What a nanobody meets on hypoxanthine phosphoribosyltransferase, one change at a time

A phenylalanine in a loop gives this binding site its character: a broad, greasy ring with a lysine, an isoleucine and a proline right behind it in the chain. It belongs to hypoxanthine phosphoribosyltransferase, an enzyme that salvages purine bases for reuse. The binder is a nanobody, a single antibody domain that reaches its target mainly through three loops, CDR1, CDR2 and CDR3. All of the structures and outcomes described here are computed, not measured.

Target sequence: MREELEEKIEKVLIDEESLTKRIKQLASQINEYYKDKNELVIVGILKGSIMFMAELSKNININCTLEFMDVSSYGASTESSGNVKIMKDLDTDITNKEVLLVEDIIDTGRTLEALRRSLEKRGANSVKIVALLDKPERRLIEIKADWVGFKIPNEFVVGFGLDYNQLYRNLPFIGVLKREVYE

Starting nanobody: QVQLVESGGGSVQAGGSLRLSCAASGKIPRIFSMGWFRQAPGKEREGVAALLTYDDYTYYADSVKGRFTVSLDNAKNTVYLQMNSLKPEDTALYYCAAHEGVINLDNSNLDTLYWGQGTQVTVSA

Folding the sequences together gives this model.
Amino acid sequence: MREELEEKIEKVLIDEESLTKRIKQLASQINEYYKDKNELVIVGILKGSIMFMAELSKNININCTLEFMDVSSYGASTESSGNVKIMKDLDTDITNKEVLLVEDIIDTGRTLEALRRSLEKRGANSVKIVALLDKPERRLIEIKADWVGFKIPNEFVVGFGLDYNQLYRNLPFIGVLKREVYE
Amino acid sequence: QVQLVESGGGSVQAGGSLRLSCAASGKIPRIFSMGWFRQAPGKEREGVAALLTYDDYTYYADSVKGRFTVSLDNAKNTVYLQMNSLKPEDTALYYCAAHEGVINLDNSNLDTLYWGQGTQVTVSA
Repeated sequence: MREELEEKIEKVLIDEESLTKRIKQLASQINEYYKDKNELVIVGILKGSIMFMAELSKNININCTLEFMDVSSYGASTESSGNVKIMKDLDTDITNKEVLLVEDIIDTGRTLEALRRSLEKRGANSVKIVALLDKPERRLIEIKADWVGFKIPNEFVVGFGLDYNQLYRNLPFIGVLKREVYE
Repeated sequence: QVQLVESGGGSVQAGGSLRLSCAASGKIPRIFSMGWFRQAPGKEREGVAALLTYDDYTYYADSVKGRFTVSLDNAKNTVYLQMNSLKPEDTALYYCAAHEGVINLDNSNLDTLYWGQGTQVTVSA
């Protein structure tokens, strides 16, 4: 039962109402930035961005295509290559399109930077990044999202799409997972 | 235990300015956000402004947006509220608040906050 998962939460870091309000603010900023464009390709990075992508996209006023990618951090273990393995790619051509990557959390930044460069190489007019969460203390490379919901401390967070062992994604809030669960 | 001590309250004419301070002391191991609430006589306590201690994100109640600015001095563990263009309806007891998560200015999580004693702000017409 979801209530049993909630017992594993040390504290609620960001409640559902706060998430909703901040995501609406992010959407408003994004709408203003793209106000003179005819369309926007919004790309959610599976699986963690699923709830953020859903909430964000319904507040976007611009004609948009919703796309998803599934990329594996598994291939990124060879850090010198900078390669990512794409498990599911885009369905549409992004040549000369405005692209907005939607990410749940920026941790080390390596996979996201490699993905941004790959999409630019495909001929996208621009590739911008919105992240719900940012852990700047975990950064291995210098990358910045163009919009960030919340900067957070180096805590193990779950909920609102973020998981531990595929669980906790359906919690409507961001919570700090109790240490005994993952250690 | 977290202790919060407000200062800077007082009386001012409408259109004037005041700056409130809130010094945090004691054990502050997990404070993620700090902010300000206020309570006018006969009214419910309401959120005014807040910020995240790990971020430059500040947020405000609609009634004060554009007039009030919240800021943090991490070196002094002190949060400030700069109040400009004050109106008589801003008259209230102002409370500093701290939270281990995100403060919700719409009062949905008041029981989980740490509170100061309050400082009075009075705005005369």

Residues are numbered sequentially along each chain, so the nanobody numbers don't follow an antibody scheme.

The phenylalanine is the target's Phe150, followed by Lys151, Ile152 and Pro153. Beside this loop lie a strand, Lys11 to Ile14, and a helix carrying Glu17, Ser18, Lys21, Arg22 and Gln25. The site is therefore greasy in places and charged in others.

In the starting model, CDR1 and CDR2 cover the loop. The binder's Phe32 rests on Leu13, Ile152 and Pro153, Leu52 on Phe150, and Tyr54 on Pro153. Asp55 hydrogen-bonds to the backbone of Lys151, while Tyr57 touches Arg22 and Phe150 and hydrogen-bonds to Gln25. CDR3 takes the strand and helix: Val102 pairs backbone to backbone with Leu13 and nestles against Ile14, Ser18 and Phe150, Asn104 hydrogen-bonds to Glu17, and Asp106 forms a salt bridge with Lys21, though it also sits near the like-charged Glu17.

Each variant below is compared with the incumbent, the best design so far. The starting nanobody is the first incumbent.

The E100F/G101W variant, set against the incumbent, is predicted to be a far weaker binder of the target. Both positions are in CDR3, where Glu100 lightly touches the target's Lys11 and Leu13, and Gly101 touches Val12 and Leu13. With two large aromatics there, the model finds no reliable placement. Bulk is a possible reason, but the pair can't be separated. The starting design stays the incumbent.

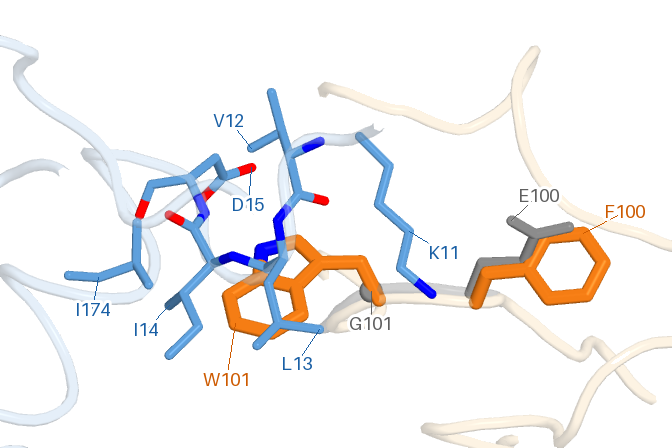
E100F and G101W in CDR3, old side chains gray and new ones orange, with the target's Lys11, Val12, Leu13, Ile14, Asp15 and Ile174 in blue, laid onto the earlier design's pose. Each close-up shows one of several predicted models, with close polar atoms joined by dashes; some don't hold up in repeat predictions, and the text doesn't count them.

Y57F/L113V, standing against the incumbent, is predicted to match it. Tyr57 in CDR2 loses its hydroxyl, and with it the hydrogen bond to the target's Gln25. Phe57 still rests on Arg22 but no longer on Phe150. Leu113, late in CDR3, has no steady target contact before or after. The hydroxyl may matter little here, unless the second change hides a cost. The incumbent is unchanged.

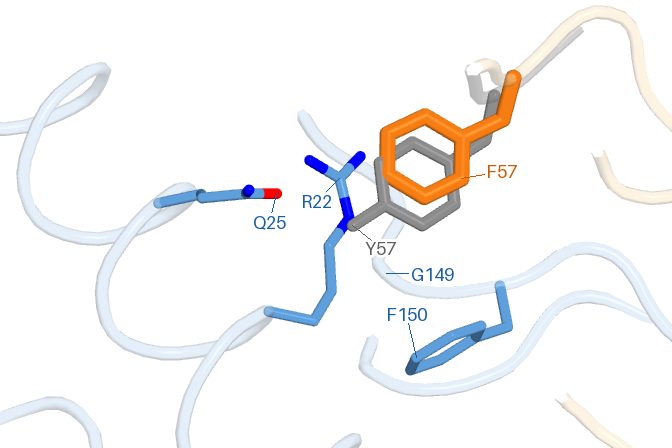
Y57F in CDR2, with the target's Arg22, Gln25, Gly149 and Phe150.

Next is the binder carrying F32Y/Y54L, which is predicted to outperform the incumbent by a wide margin. In CDR1, Tyr32 keeps Phe32's contacts with the target's Leu13, Ile152 and Pro153, and adds contact with Lys151 and a hydrogen bond to its backbone. In CDR2, Leu54 covers Lys151, Ile152 and Pro153, where Tyr54 reached only Pro153. Asn104 also gains a hydrogen bond to Asp15. A polar group on the ring and a compact greasy side chain plausibly suit this mixed loop, though the two changes can't be credited separately. This variant becomes the incumbent.

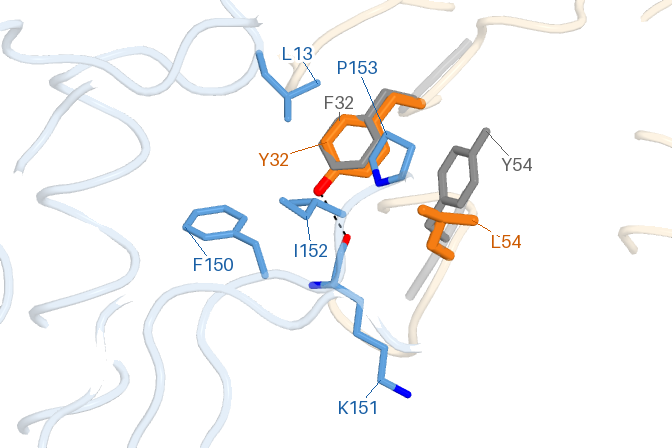
F32Y in CDR1 and Y54L in CDR2, with the target's Leu13, Phe150, Lys151, Ile152 and Pro153.

My guess is that D55Y/G101V weakens binding, a plain drop in the computed ranking. Asp55 in CDR2 gives up its hydrogen bond to the backbone of the target's Lys151. Tyr55 makes one to the backbone of Val148 instead, and touches Val148, Phe150 and Lys151. In CDR3, Val101 gains contact with Lys11, Val12 and Leu13, while Leu54 loses its hold on Lys151. The new contacts evidently don't make up for what is lost, but which change costs more is unclear. The F32Y/Y54L design remains the incumbent.

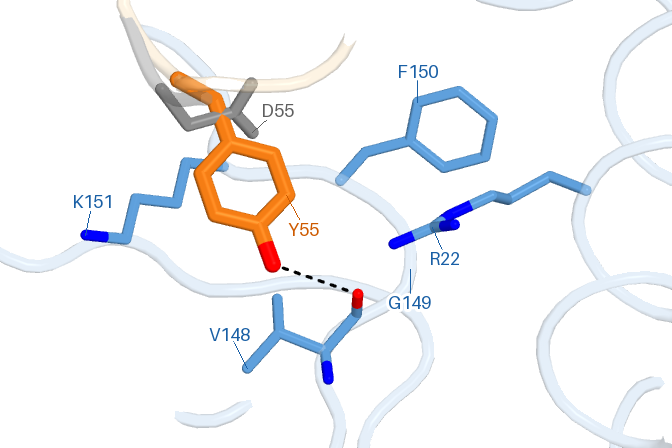
D55Y in CDR2, with the target's Arg22, Val148, Gly149, Phe150 and Lys151.

The D55A variant, set against the incumbent, is predicted to be a far weaker binder. This change stands alone. Ala55 still touches the target's Lys151 but has no polar group to hydrogen-bond to its backbone, and the whole pose shifts. The likely reading is that the carboxylate of Asp55 helps hold CDR2 in place. The incumbent stays.

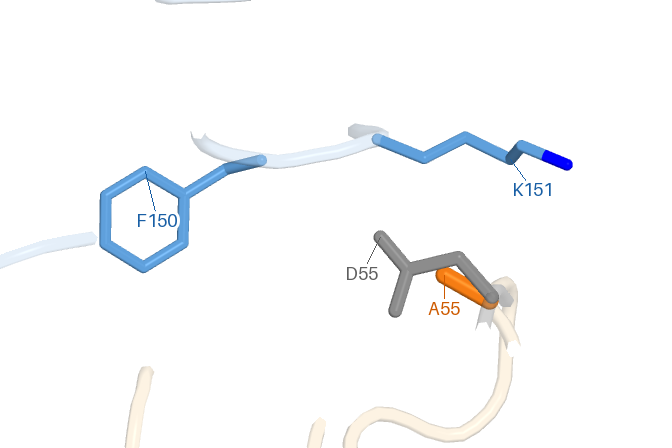
D55A in CDR2, with the target's Phe150 and Lys151.

V102A/N104T, standing against the incumbent, is predicted to fall far short of it. Both positions are in CDR3. Ala102 keeps the backbone pairing with the target's Leu13 but loses contact with Ile14 and Phe150. Thr104 keeps the hydrogen bond to Asp15 and loses the one to Glu17. Farther off, Tyr57's hydrogen bond to Gln25 and Asp106's salt bridge with Lys21 disappear too. Alanine is probably too small to fill valine's place, though threonine may share the blame. The incumbent stays.

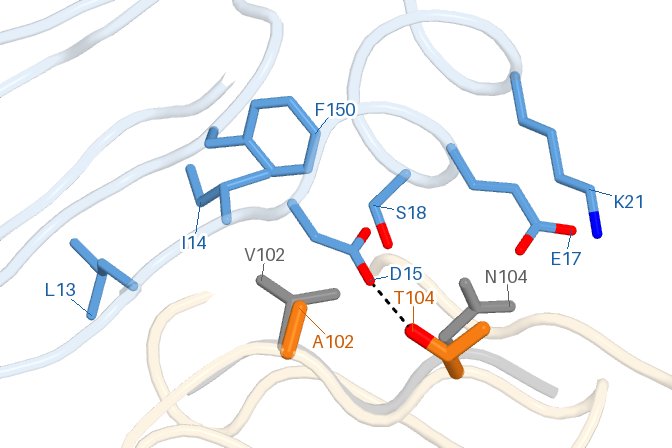
V102A and N104T in CDR3, with the target's Leu13, Ile14, Asp15, Glu17, Ser18, Lys21 and Phe150.

Now take the binder carrying L54V/E100T, which is predicted to underperform the incumbent by a wide margin. Leu54 in CDR2 covers the target's Lys151, Ile152 and Pro153, and Glu100 in CDR3 lightly touches Lys11 and Leu13. The model can't settle on a pose for the variant, so there are no new contacts to read. Valine is greasy but shorter than leucine, and threonine lacks glutamate's charge; either could contribute. The incumbent stays.

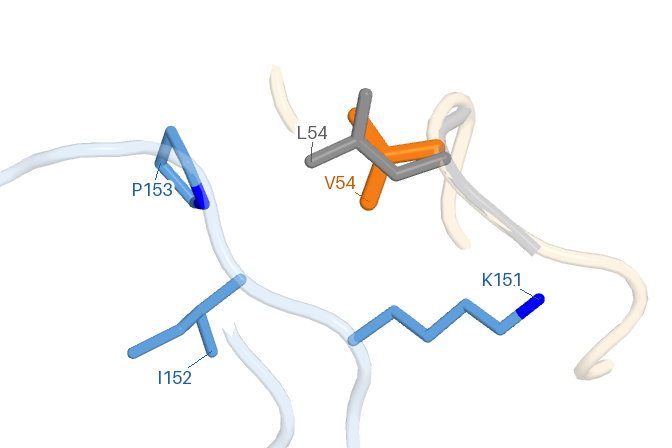
L54V in CDR2, with the target's Lys151, Ile152 and Pro153, laid onto the earlier design's pose.

My guess is that S108P strengthens binding, a clear but not dramatic gain in the prediction. Position 108, in CDR3, has no steady contact with the target either as serine or as proline. The differences show up nearby: Asn104 now also rests against the target's Asp15, and Asn107 hydrogen-bonds to Glu17. Proline is a rigid residue, so it may steady the loop in a useful shape. The design with F32Y, Y54L and S108P is the new incumbent.

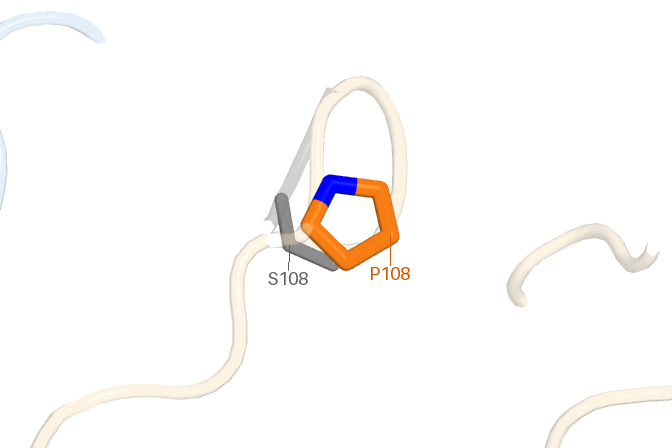
S108P in CDR3, with no target residue close enough to be drawn.

The V102W variant, set against the incumbent, is predicted to be a far weaker binder. Trp102 keeps the backbone pairing with the target's Leu13 and the contacts with Ile14 and Phe150, and adds contact with Ser18 and a hydrogen bond to it. The only listed loss is Tyr32's contact with Lys151. These contacts don't explain so large a drop; tryptophan's size is one possible cause. The incumbent stays.

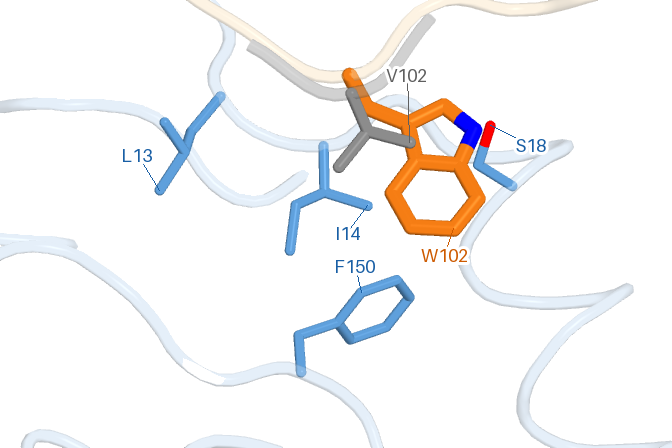
V102W in CDR3, with the target's Leu13, Ile14, Ser18 and Phe150.

L54D/E100Q, standing against the incumbent, is predicted to be far worse. In CDR2, Asp54 keeps only a faint touch on the target's Lys151 and loses Ile152 and Pro153. In CDR3, the incumbent's Glu100 forms a salt bridge with Lys11, which the uncharged Gln100 can't. Leu52 also lets go of Phe150. A charged side chain is a poor substitute for leucine against isoleucine and proline, but the loss at position 100 may matter as well. The incumbent stays.

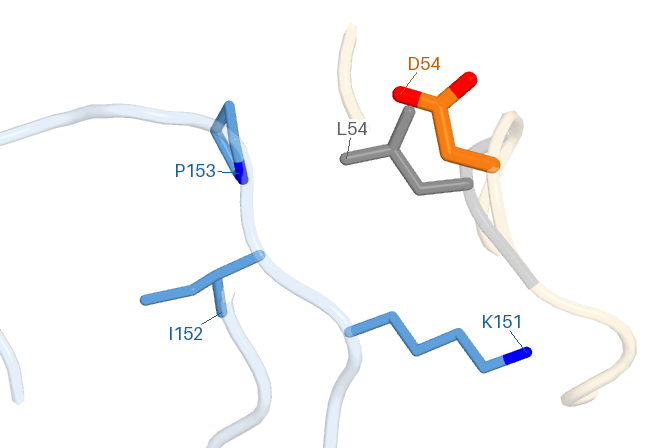
L54D in CDR2, with the target's Lys151, Ile152 and Pro153.

Here is the binder carrying E100I, which is predicted to underperform the incumbent by a wide margin. This time position 100 changes alone. Glu100 rests on the target's Lys11 and pairs with its charge; with Ile100, the model finds no dependable pose. Isoleucine has no charge to offer the lysine, which probably accounts for at least part of the loss. The incumbent stays.

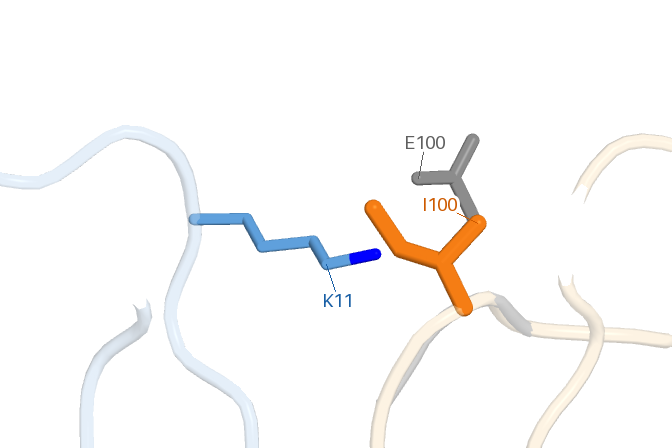
E100I in CDR3, with the target's Lys11, laid onto the earlier design's pose.

My guess is that Y57N/D106R weakens binding, and the predicted loss is large. Tyr57 in CDR2 touches the target's Arg22, Gln25 and Phe150 and hydrogen-bonds to Gln25; Asn57 has no steady contact. In CDR3, Asp106 gives up its salt bridge with Lys21, and Arg106 finds no partner. The pose shifts, and Asn104 and Asn107 lose contacts too. Arginine's positive charge is ill-matched to Lys21, but the pair can't be untangled. The incumbent stays.

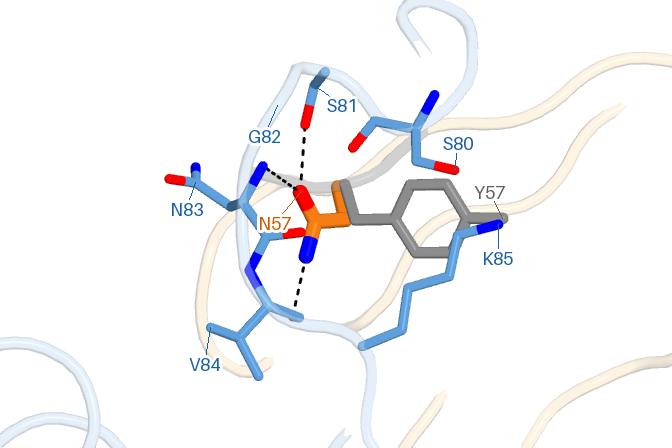
Y57N in CDR2, with the target's Ser80, Ser81, Gly82, Asn83, Val84 and Lys85, the old binder laid onto the new pose.

The Y57R/G101D variant, set against the incumbent, is predicted to be a far weaker binder. It trades the CDR2 aromatic for a positive charge and puts a negative one in CDR3, where Gly101 only lightly touches the target's Val12 and Leu13. No trustworthy pose emerges. Arginine near the target's Arg22 would probably be unwelcome, but the aspartate could be at fault too. The incumbent stays.

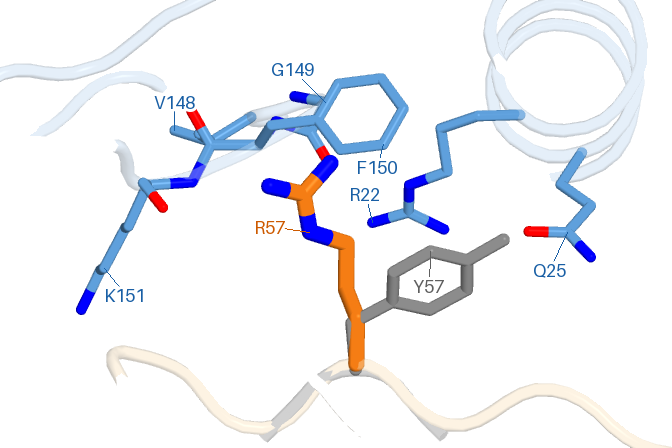
Y57R in CDR2, with the target's Arg22, Gln25, Val148, Gly149, Phe150 and Lys151, laid onto the earlier design's pose.

N104H, standing against the incumbent, is predicted to do far worse. In CDR3, His104 keeps its hydrogen bond to the target's Asp15 and gains one to Ser18, but only touches Glu17, where Asn104 hydrogen-bonds. Elsewhere, Arg30 gains a backbone hydrogen bond to Lys11 and Val102 gains contact with Ser18. Against that, Glu100 loses its salt bridge with Lys11, Val102 its contact with Phe150, and Tyr32 its contact with Lys151. Histidine's larger side chain may disturb its neighbors. The incumbent stays.

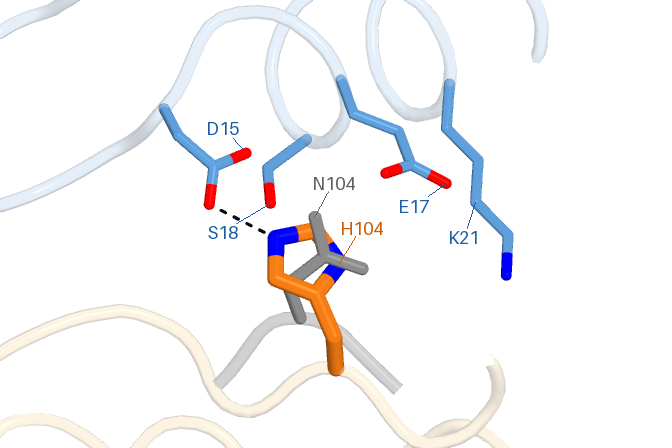
N104H in CDR3, with the target's Asp15, Glu17, Ser18 and Lys21.

Consider the binder carrying G101Y, which is predicted to underperform the incumbent by a wide margin. Gly101 has only light contact with the target's Val12 and Leu13, whereas Tyr101 rests firmly on Lys11, Val12 and Leu13. In exchange, Glu100 no longer rests on Lys11. That seems a modest price, so the contacts don't fully explain the loss; a bulky side chain may simply fit poorly here. The incumbent stays.

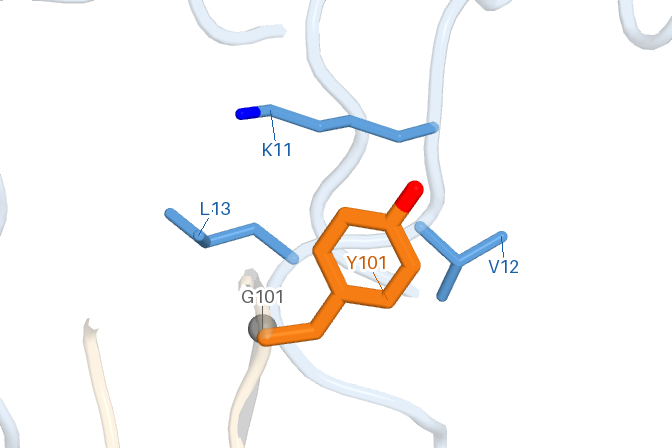
G101Y in CDR3, with the target's Lys11, Val12 and Leu13.

My guess is that L54Y/D55R weakens binding, again by a large predicted margin. The pair replaces CDR2's Leu54, which covers the target's Lys151, Ile152 and Pro153, and Asp55, which hydrogen-bonds to the backbone of Lys151. The model offers no pose it can stand behind. Arginine brings a positive charge close to Lys151, a likely problem, though the tyrosine may add to it. The incumbent stays.

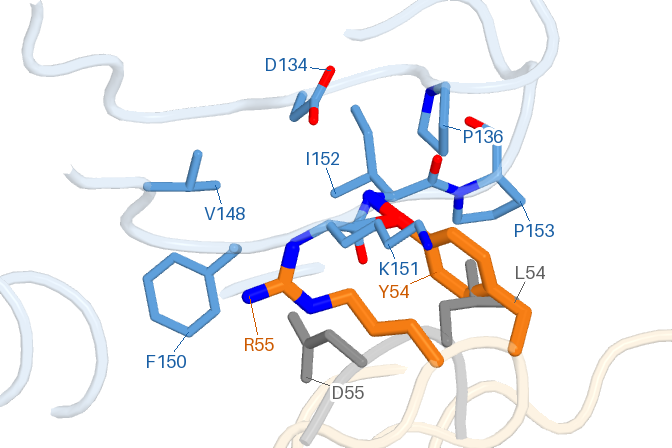
L54Y and D55R in CDR2, with the target's Asp134, Pro136, Val148, Phe150, Lys151, Ile152 and Pro153.

The overall best is therefore the design carrying F32Y, Y54L and S108P, predicted to bind far better than the starting nanobody.

Final nanobody: QVQLVESGGGSVQAGGSLRLSCAASGKIPRIYSMGWFRQAPGKEREGVAALLTLDDYTYYADSVKGRFTVSLDNAKNTVYLQMNSLKPEDTALYYCAAHEGVINLDNPNLDTLYWGQGTQVTVSA

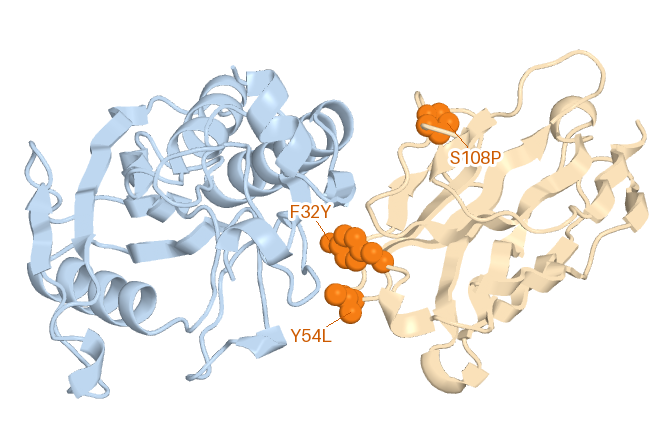
The whole final complex, with the target in pale blue, the binder in pale orange, and the side chains that differ from the start as orange spheres.

What does this target want from a binder? For the loop from Phe150 to Pro153, the predictions favor a tyrosine at position 32 and a leucine at 54, a combination that arrived together. At 54, valine, aspartate and a return to tyrosine all fare far worse, though each came with a second change. Beside it, Asp55 looks essential: alanine alone is costly, and tyrosine and arginine do no better in pairs. At 57 an aromatic seems to be enough, since phenylalanine holds level while asparagine and arginine fall away, again in company.

Against the strand, position 100 calls for a negative charge to meet Lys11. Isoleucine fails there alone, and phenylalanine, threonine and glutamine fail in pairs. Position 102 favors a mid-sized greasy side chain: tryptophan alone is far worse, and so is alanine alongside N104T. Position 101 is best left as glycine, with tyrosine the clearest warning. Facing the helix, Asn104 does better than histidine, and Asp106 is worth keeping for Lys21, though its only test was a paired one.

The things to avoid are bulk at 101 and 102, lost charge at 100, and positive charge near Arg22, Lys21 or Lys151. S108P adds a subtler lesson: a residue that never touches the target can still improve the prediction, perhaps by steadying the loop that does.